# Antibody Fv swaps against a putative zinc ribbon domain-containing protein from Lactobacillaceae

Target sequence: MNKFCQSCAMPLSTTNQGTDADGTLSTVYCNLCYQKGAFTNPNITFNEMVALGKKGIDESDSNLLSKFFMKLFYPSMLKKADRFSK

Starting Fv, numbered sequentially along each chain: VH: QVQLQESGPGLVKPSETLSLTCTVSGGSIIGYVWSWIRQPPGKGLEWIGYIGFDGSTTYNPSLKSRVTISVDTAKNQFSLNLNSVTAADTAVYYCARASADFEDPWNPTTAIDVWGQGTPVTVSS VL: DIVMTQSPLSLPVTPGEPASMSCRSSQSLLDSKGKNDLDWYLQKPGQSPQLLIYLASNRASGVSDRFSGSGSGTNFTLKISRVEAEDVGVYYCMQLRKNPWTFGPGTKVDIK

Backbone model:
């Protein structure tokens, strides 16, 4: 199983797996991004995903500086995910 | 080894703008967060704000209306502008580096690990 | 703002003996992953602050194992197992959980 969702770069674990078309758990994508074999956000752009991910970071329980560092590096992490890499 | 050095005028008149520069040597400004902290004479420390190498900032709410922090990656420098100063802004001003360990990218361990020497600034008529 | 307090404000010490100081916060510094967002700094006479302890209990690189940090939530302790003359200075705790970052008033450590 991938350590990170290959759509949003979020940590991937047994608690947040997406689902393939047959309902089996995905080893590649999280449940916020991928359900029943399809992306929940099929037309999202890189910049829109960056904004969405930064909002999620702001809502997390991390401290001020950790959130700042996460947001600072999130675009580069997202660029490495399969969905947004070349 | 990375070193930080503050520079700027040591005397500023009331109502004018305090301008300081921190020069980073022995390392890159890229990949870190850069902060200003001040210490009034005989008193404790007050955080002013920080800037990422991408130019994004966070400021102490008590100073936000008067402060601007900027970064110049080409010169390996970052700067502080504090507008409309009063005697209460008299302090030693420190620049500092914050770093992160991304072993867990969604909960990085952070620290302010390097401080400049400090530069005294007096606000006086 | 999270208010940080420290005690004692002045701590006379004898070289070779242990020393201890405390830091309290007006709000919990513990996050949901068990990290305490509390740092300790030493400012030696005439010098800038230097990081000693981060996340309540982790020694910064190059810091002697004579220093240890402990505590959780709102109560934190810094201990020096054997005081040396070079340990003289003001010890500040700082919370980094919420904006603005706030420092305690400091504990001034002096040789008796």
């Amino acid at each position: 199983m991938n350590k990170f969702c290959q759509s949003c770069a979020m940590p991937l674990s047994t608690t947040n797996q997406g689902t393939d078309a047959d309902g089996t758990l995905s080893t590649v994508y999280c449940n916020l991004c991928y359900q029943k074999g399809a992306f929940t956000n099929p037309n999202i752009t890189f910049n829109e995903m960056v904004a969405l991910g930064k909002k999620g970071i702001d809502e997390s329980d991390s401290n001020l500086l950790s959130k700042f560092f996460m947001k600072l590096f999130y675009p580069s992490m997202l660029k490495k995910a399969d969905r947004f890499s070349k | 080894q990375v070193q930080l050095q503050e520079s700027g005028p040591g005397l500023v008149k009331p109502s004018e703008t305090l301008s300081l520069t921190c020069t980073v040597s022995g390392g890159s400004i890229i990949g870190y967060v850069w902060s200003w902290i001040r210490q009034p004479p005989g008193k404790g420390l007050e955080w002013i704000g920080y800037i990422g190498f991408d130019g994004s900032t966070t400021y102490n709410p008590s100073l936000k209306s008067r402060v601007t922090i900027s970064v110049d990656t080409a010169k390996n420098q970052f700067s502080l502008n504090l507008n409309s100063v009063t005697a209460a802004d008299t302090a030693v001003y420190y620049c500092a580096r914050a770093s992160a360990d991304f072993e867990d990218p969604w909960n990085p361990t952070t620290a302010i690990d390097v401080w400049g020497q400090g530069t005294p600034v007096t606000v006086s008529s | 703002d999270i208010v940080m307090t420290q005690s004692p404000l002045s701590l006379p010490v004898t070289p070779g003996e242990p020393a201890s100081m405390s830091c309290r916060s007006s709000q919990s510094l513990l996050d949901s992953k068990g990290k305490n967002d509390l740092d300790w700094y030493l400012q030696k006479p005439g010098q800038s602050p230097q990081l000693l302890i981060y996340l309540a209990s982790n020694r910064a690189s190059g810091v002697s194992d004579r220093f240890s940090g402990s505590g959780s939530g709102t109560n934190f302790t810094l201990k020096i197992s054997r005081v040396e003359a070079e340990d003289v200075g003001v010890y500040y705790c700082m919370q980094l959980r919420k904006n603005p970052w706030t420092f305690g008033p400091g504990t001034k450590v002096d040789i008796k």

All structures and effects described here are model predictions, and none has been checked in the lab.

## Light-chain L96F

Light-chain L96F is predicted to be harmless but no help, so the starting design remains the reference. The leucine, in CDR-L3, only grazes target N63, L64 and L65. Phenylalanine rests against N63, and its backbone hydrogen-bonds to that of L64, while heavy-chain T110 loses contact with target S66.

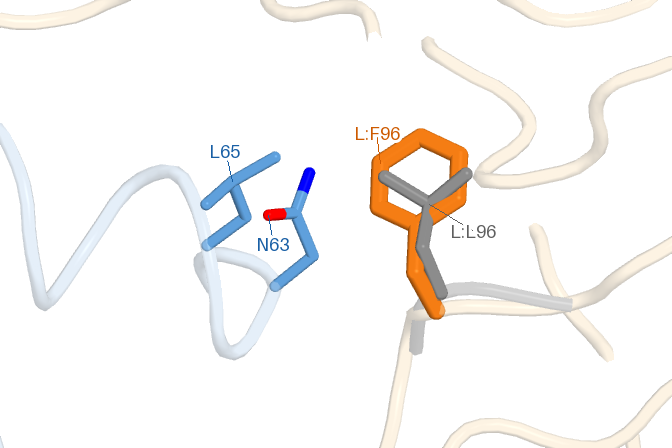
Light-chain L96F near target N63 and L65, with the old side chain in gray, the new one in orange and target residues in blue. In every panel, a dashed line is a polar contact in that particular model; a bond that most other predictions lack is treated as absent in the text.

## Heavy-chain S56Y

With heavy-chain S56Y the ranking hardly moves, and serine stays. Both residues lie against target F68 from CDR-H2, so the ring finds no new partner. Meanwhile heavy-chain Y50 loses target L64 and L65, and heavy-chain P108 loses its backbone hydrogen bond to target S66.

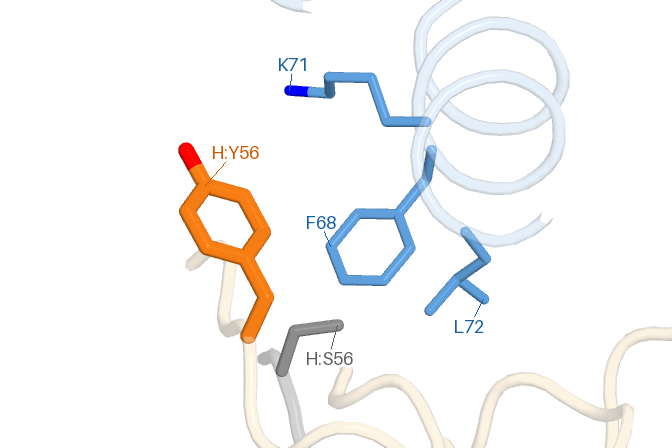
Heavy-chain S56Y with target F68, K71 and L72.

## Heavy-chain T58L

Heavy-chain T58L is predicted to boost binding, and this design becomes the reference. The CDR-H2 threonine merely brushes target F68, whereas leucine settles against target L64, which heavy-chain Y50 no longer contacts. A longer, fully nonpolar side chain is a natural partner for a leucine on a target helix, and that pairing probably accounts for the gain.

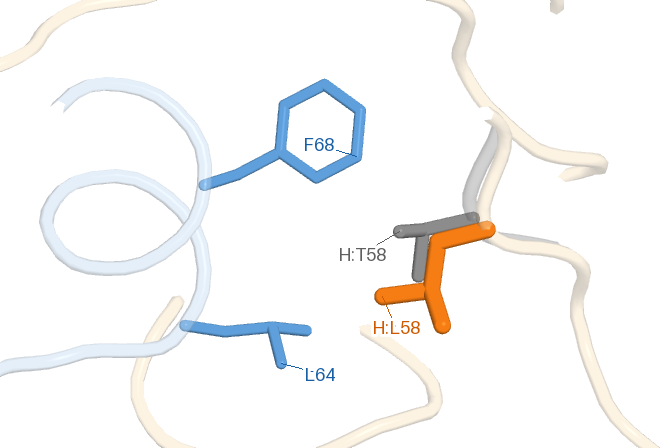
Heavy-chain T58L beside target L64 and F68.

## Heavy-chain A98V

The heavy-chain A98V design ranks worse and is dropped. Valine touches the same target residues as this CDR-H3 alanine, L65 and F69, but its neighbors pay a price. Heavy-chain V33 loses target L65, heavy-chain T110 loses target S66, and the backbone hydrogen bond that light-chain L96 makes to target L64 in the reference disappears. Two extra methyl groups seem enough to crowd the site.

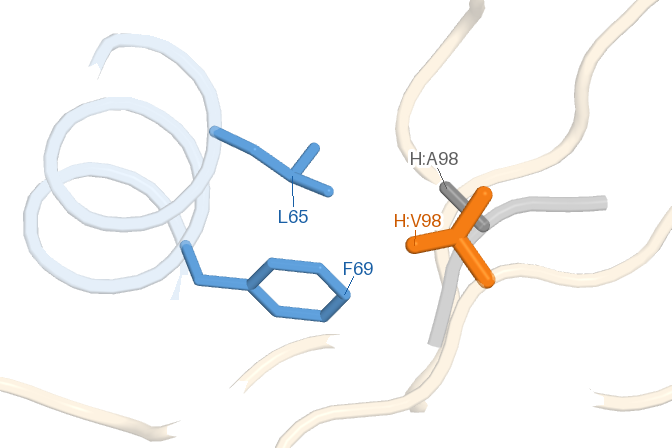
Heavy-chain A98V with target L65 and F69.

## Heavy-chain S99L

For heavy-chain S99L the predicted effect is negative, so the reference stands. Serine and leucine alike make only glancing contact with target F69 from CDR-H3. The contacts do not explain the decline.

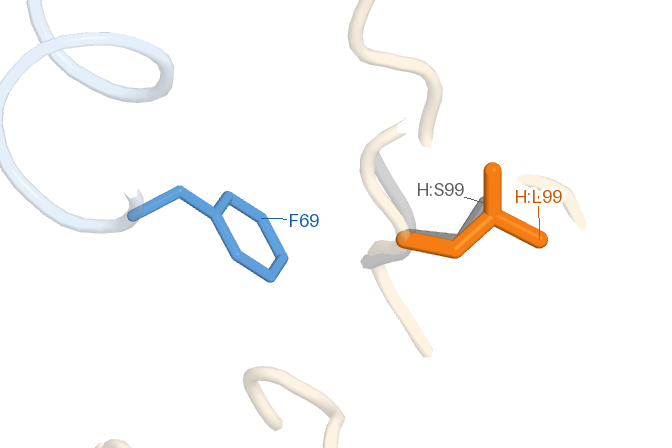
Heavy-chain S99L near target F69.

## Heavy-chain A98Q

Heavy-chain A98Q is predicted to diminish binding and is not kept. Glutamine retains alanine's contact with target L65 but gives up F69. As with valine, heavy-chain T110 parts from target S66, and light-chain L96 loses its backbone bond to target L64. A polar amide is a poor match for this greasy spot, though valine's result suggests that size is the shared problem.

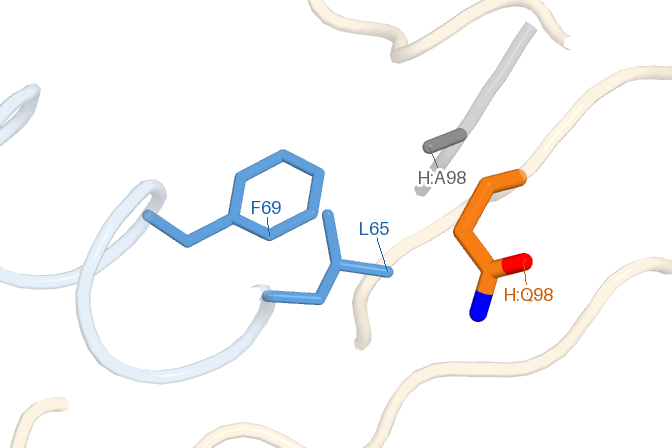
Heavy-chain A98Q beside target L65 and F69.

## Heavy-chain W106F

By the model, the heavy-chain W106F design is less likely to bind, so tryptophan stays. From CDR-H3, the indole spans target loop residues F4, A9, M10 and P11 and helical residues I57, M70 and Y74. Phenylalanine picks up M77 but lets go of A9, I57 and Y74. A single ring is apparently too small to fill this broad hydrophobic pocket.

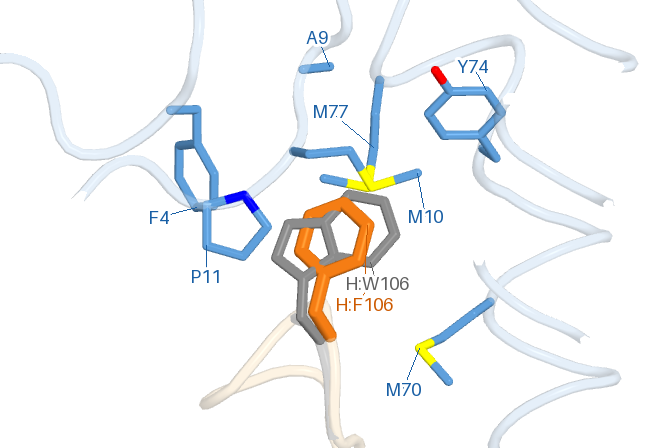
Heavy-chain W106F among target F4, A9, M10, P11, M70, Y74 and M77.

## Heavy-chain T57V

Heavy-chain T57V leaves predicted binding about where it was and is not adopted. The swap trades a hydroxyl for a methyl in CDR-H2. Neither residue does more than skim target F68, so the added hydrophobicity probably has little to work with.

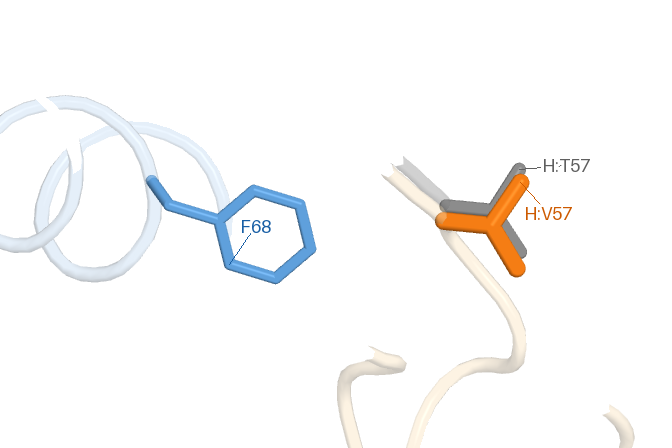
Heavy-chain T57V near target F68.

## Heavy-chain P105Y

The heavy-chain P105Y design ranks level with the reference, which keeps its proline. That CDR-H3 proline leans on target F4 and M77. Tyrosine drops F4, keeps M77, adds M70 and F73, and hydrogen-bonds to the backbone of M70 and Y74. The new contacts may be offset by losing F4 or the stiffness that proline gives a loop.

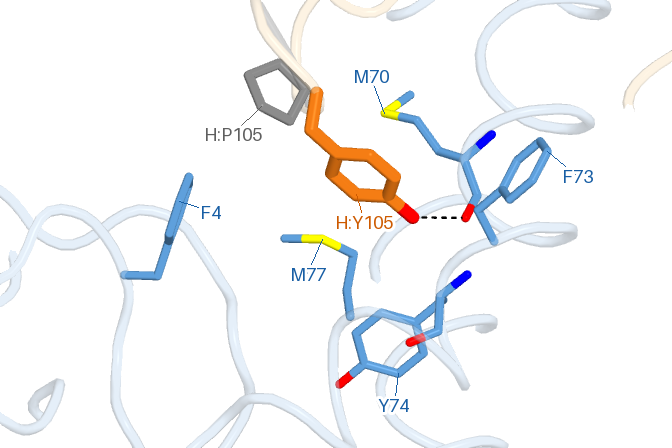
Heavy-chain P105Y with target F4, M70, F73, Y74 and M77.

## Heavy-chain A98W

Heavy-chain A98W is predicted to be harmful, and alanine is retained. For all its bulk, tryptophan contacts only the same target L65 and F69, and heavy-chain T110 again loses target S66. The indole likely needs more room than this site offers.

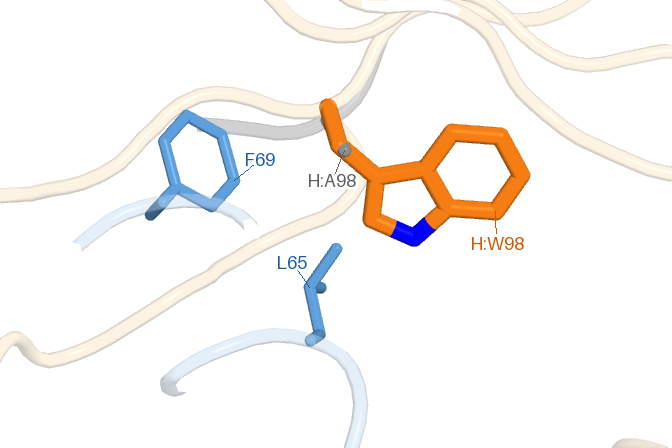
Heavy-chain A98W against target L65 and F69.

## Heavy-chain A98I

Heavy-chain A98I ranks worse than the reference and is set aside. Isoleucine preserves the contacts with target L65 and F69, but heavy-chain V33 loses L65 and heavy-chain T110 loses target S66. Branched, polar and aromatic replacements have all ranked below alanine, which points to a size limit. The lost S66 contact is unlikely to be the whole story, since light-chain L96F also loses it without a penalty.

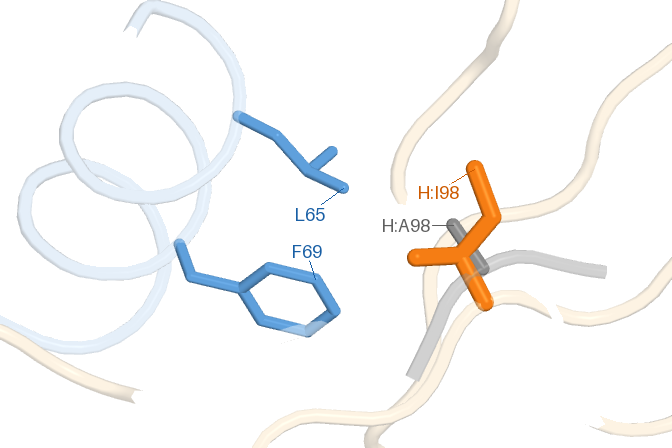
Heavy-chain A98I with target L65 and F69.

## Light-chain L96P

The predicted effect of light-chain L96P is neutral, and the reference is unchanged. Proline keeps leucine's backbone hydrogen bond to target L64, and light-chain R97 gains a contact with target N63. Proline has no backbone NH, so the bond presumably uses its carbonyl, which any residue can supply.

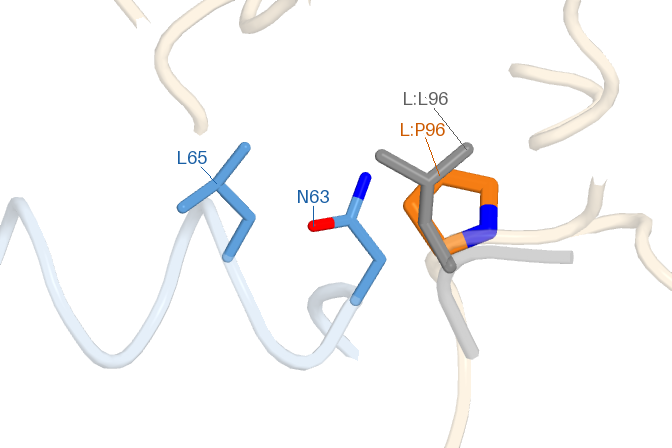
Light-chain L96P near target N63 and L65.

## Light-chain K98A

Light-chain K98A is predicted to be harmless, with no gain to carry forward. Lysine and alanine both sit at the fringe of the interface in CDR-L3, scarcely reaching target L64. The long, charged side chain appears to contribute little.

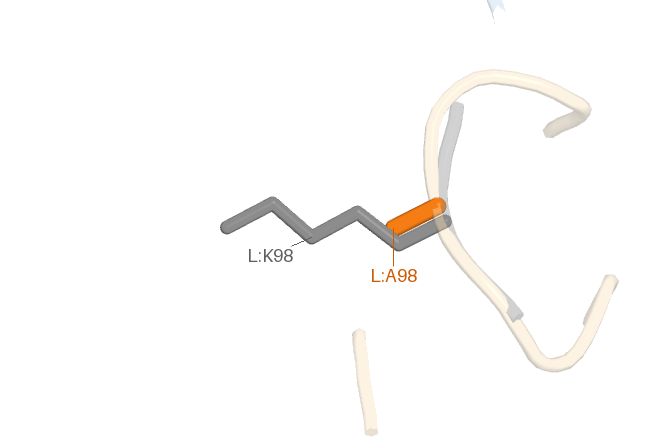
Light-chain K98A, with no target residue close enough to be drawn.

## Light-chain L96D

The light-chain L96D design ranks better and becomes the reference, with heavy-chain T58L still in place. Aspartate keeps leucine's backbone bond to target L64, adds contacts with N63 and L65, and forms a hydrogen bond to the L65 backbone.

Target L64 and L65 begin a helix, where backbone NH groups lack their usual partners and suit a short, negatively charged side chain. Aspartate plausibly caps that helix end. Leucine, phenylalanine and proline have no side-chain acceptor, which would explain why they rank alike.

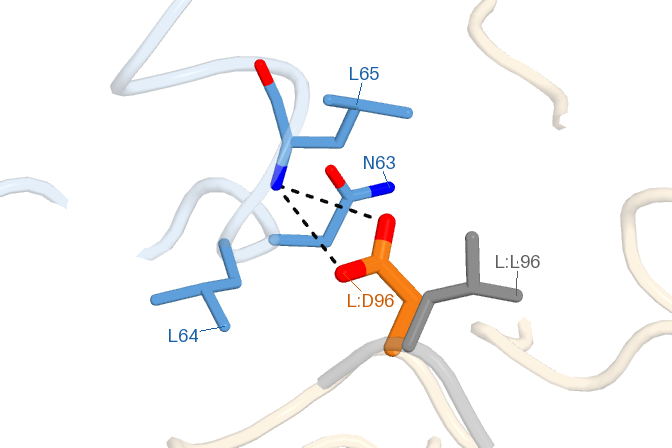
Light-chain L96D beside target N63, L64 and L65.

## Heavy-chain S99R

Heavy-chain S99R makes no real difference to predicted binding, so serine stays. Like serine, arginine only brushes target F69. It is tolerated where leucine was not, albeit on a different reference, so bulk alone is an unlikely explanation for the leucine result.

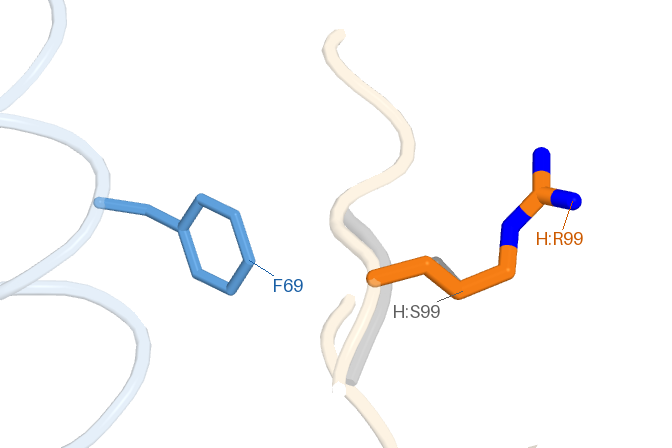
Heavy-chain S99R near target F69.

## Heavy-chain T57S

With heavy-chain T57S the design ranks about the same, and threonine is kept. Removing the methyl leaves the same faint contact with target F68. Together with the valine result, this suggests that the position is indifferent to small changes.

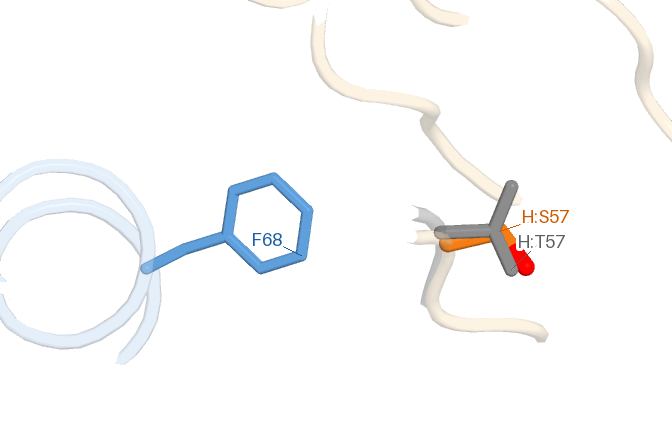
Heavy-chain T57S near target F68.

## The resulting design

The best design combines heavy-chain T58L + light-chain L96D. It ranks far better than the starting Fv, although its predicted interface is only moderately confident.

Final sequence: VH: QVQLQESGPGLVKPSETLSLTCTVSGGSIIGYVWSWIRQPPGKGLEWIGYIGFDGSTLYNPSLKSRVTISVDTAKNQFSLNLNSVTAADTAVYYCARASADFEDPWNPTTAIDVWGQGTPVTVSS VL: DIVMTQSPLSLPVTPGEPASMSCRSSQSLLDSKGKNDLDWYLQKPGQSPQLLIYLASNRASGVSDRFSGSGSGTNFTLKISRVEAEDVGVYYCMQDRKNPWTFGPGTKVDIK

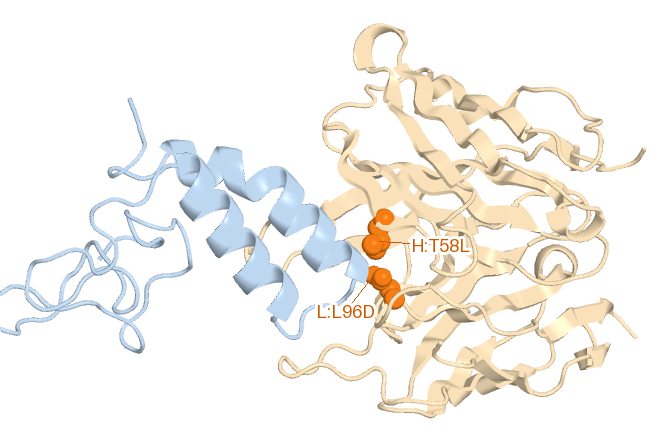
The final complex, with the target in pale blue, the binder in pale orange and the side chains that differ from the start as orange spheres.

## What this target wants from a binder

The predictions favor nonpolar coverage of the target's helical surface at L64, L65, F68, F69, L72 and F73. Heavy-chain V33, Y50, F53, A100, F102 and T110 and light-chain W101 supply much of it, though these were not varied. Leucine at heavy-chain 58 improves the ranking, apparently by reaching target L64. The pocket around target F4, M10, I57, M70 and Y74 prefers the large indole of heavy-chain W106 to a single ring.

Around the start of the target helix, the favored chemistry is polar. Aspartate at light-chain 96 hydrogen-bonds to the target L65 backbone and is the only residue tried there that improves on leucine. In the modelled complex, light-chain D37 also hydrogen-bonds to target N63, while light-chain S32 and R97 engage target D61, the arginine through a salt bridge.

The predictions argue against enlarging heavy-chain A98, shrinking heavy-chain W106 or placing leucine at heavy-chain 99. The swaps tried at heavy-chain 56, 57 and 105 and light-chain 98 are tolerated but bring no predicted benefit, even where they add contacts.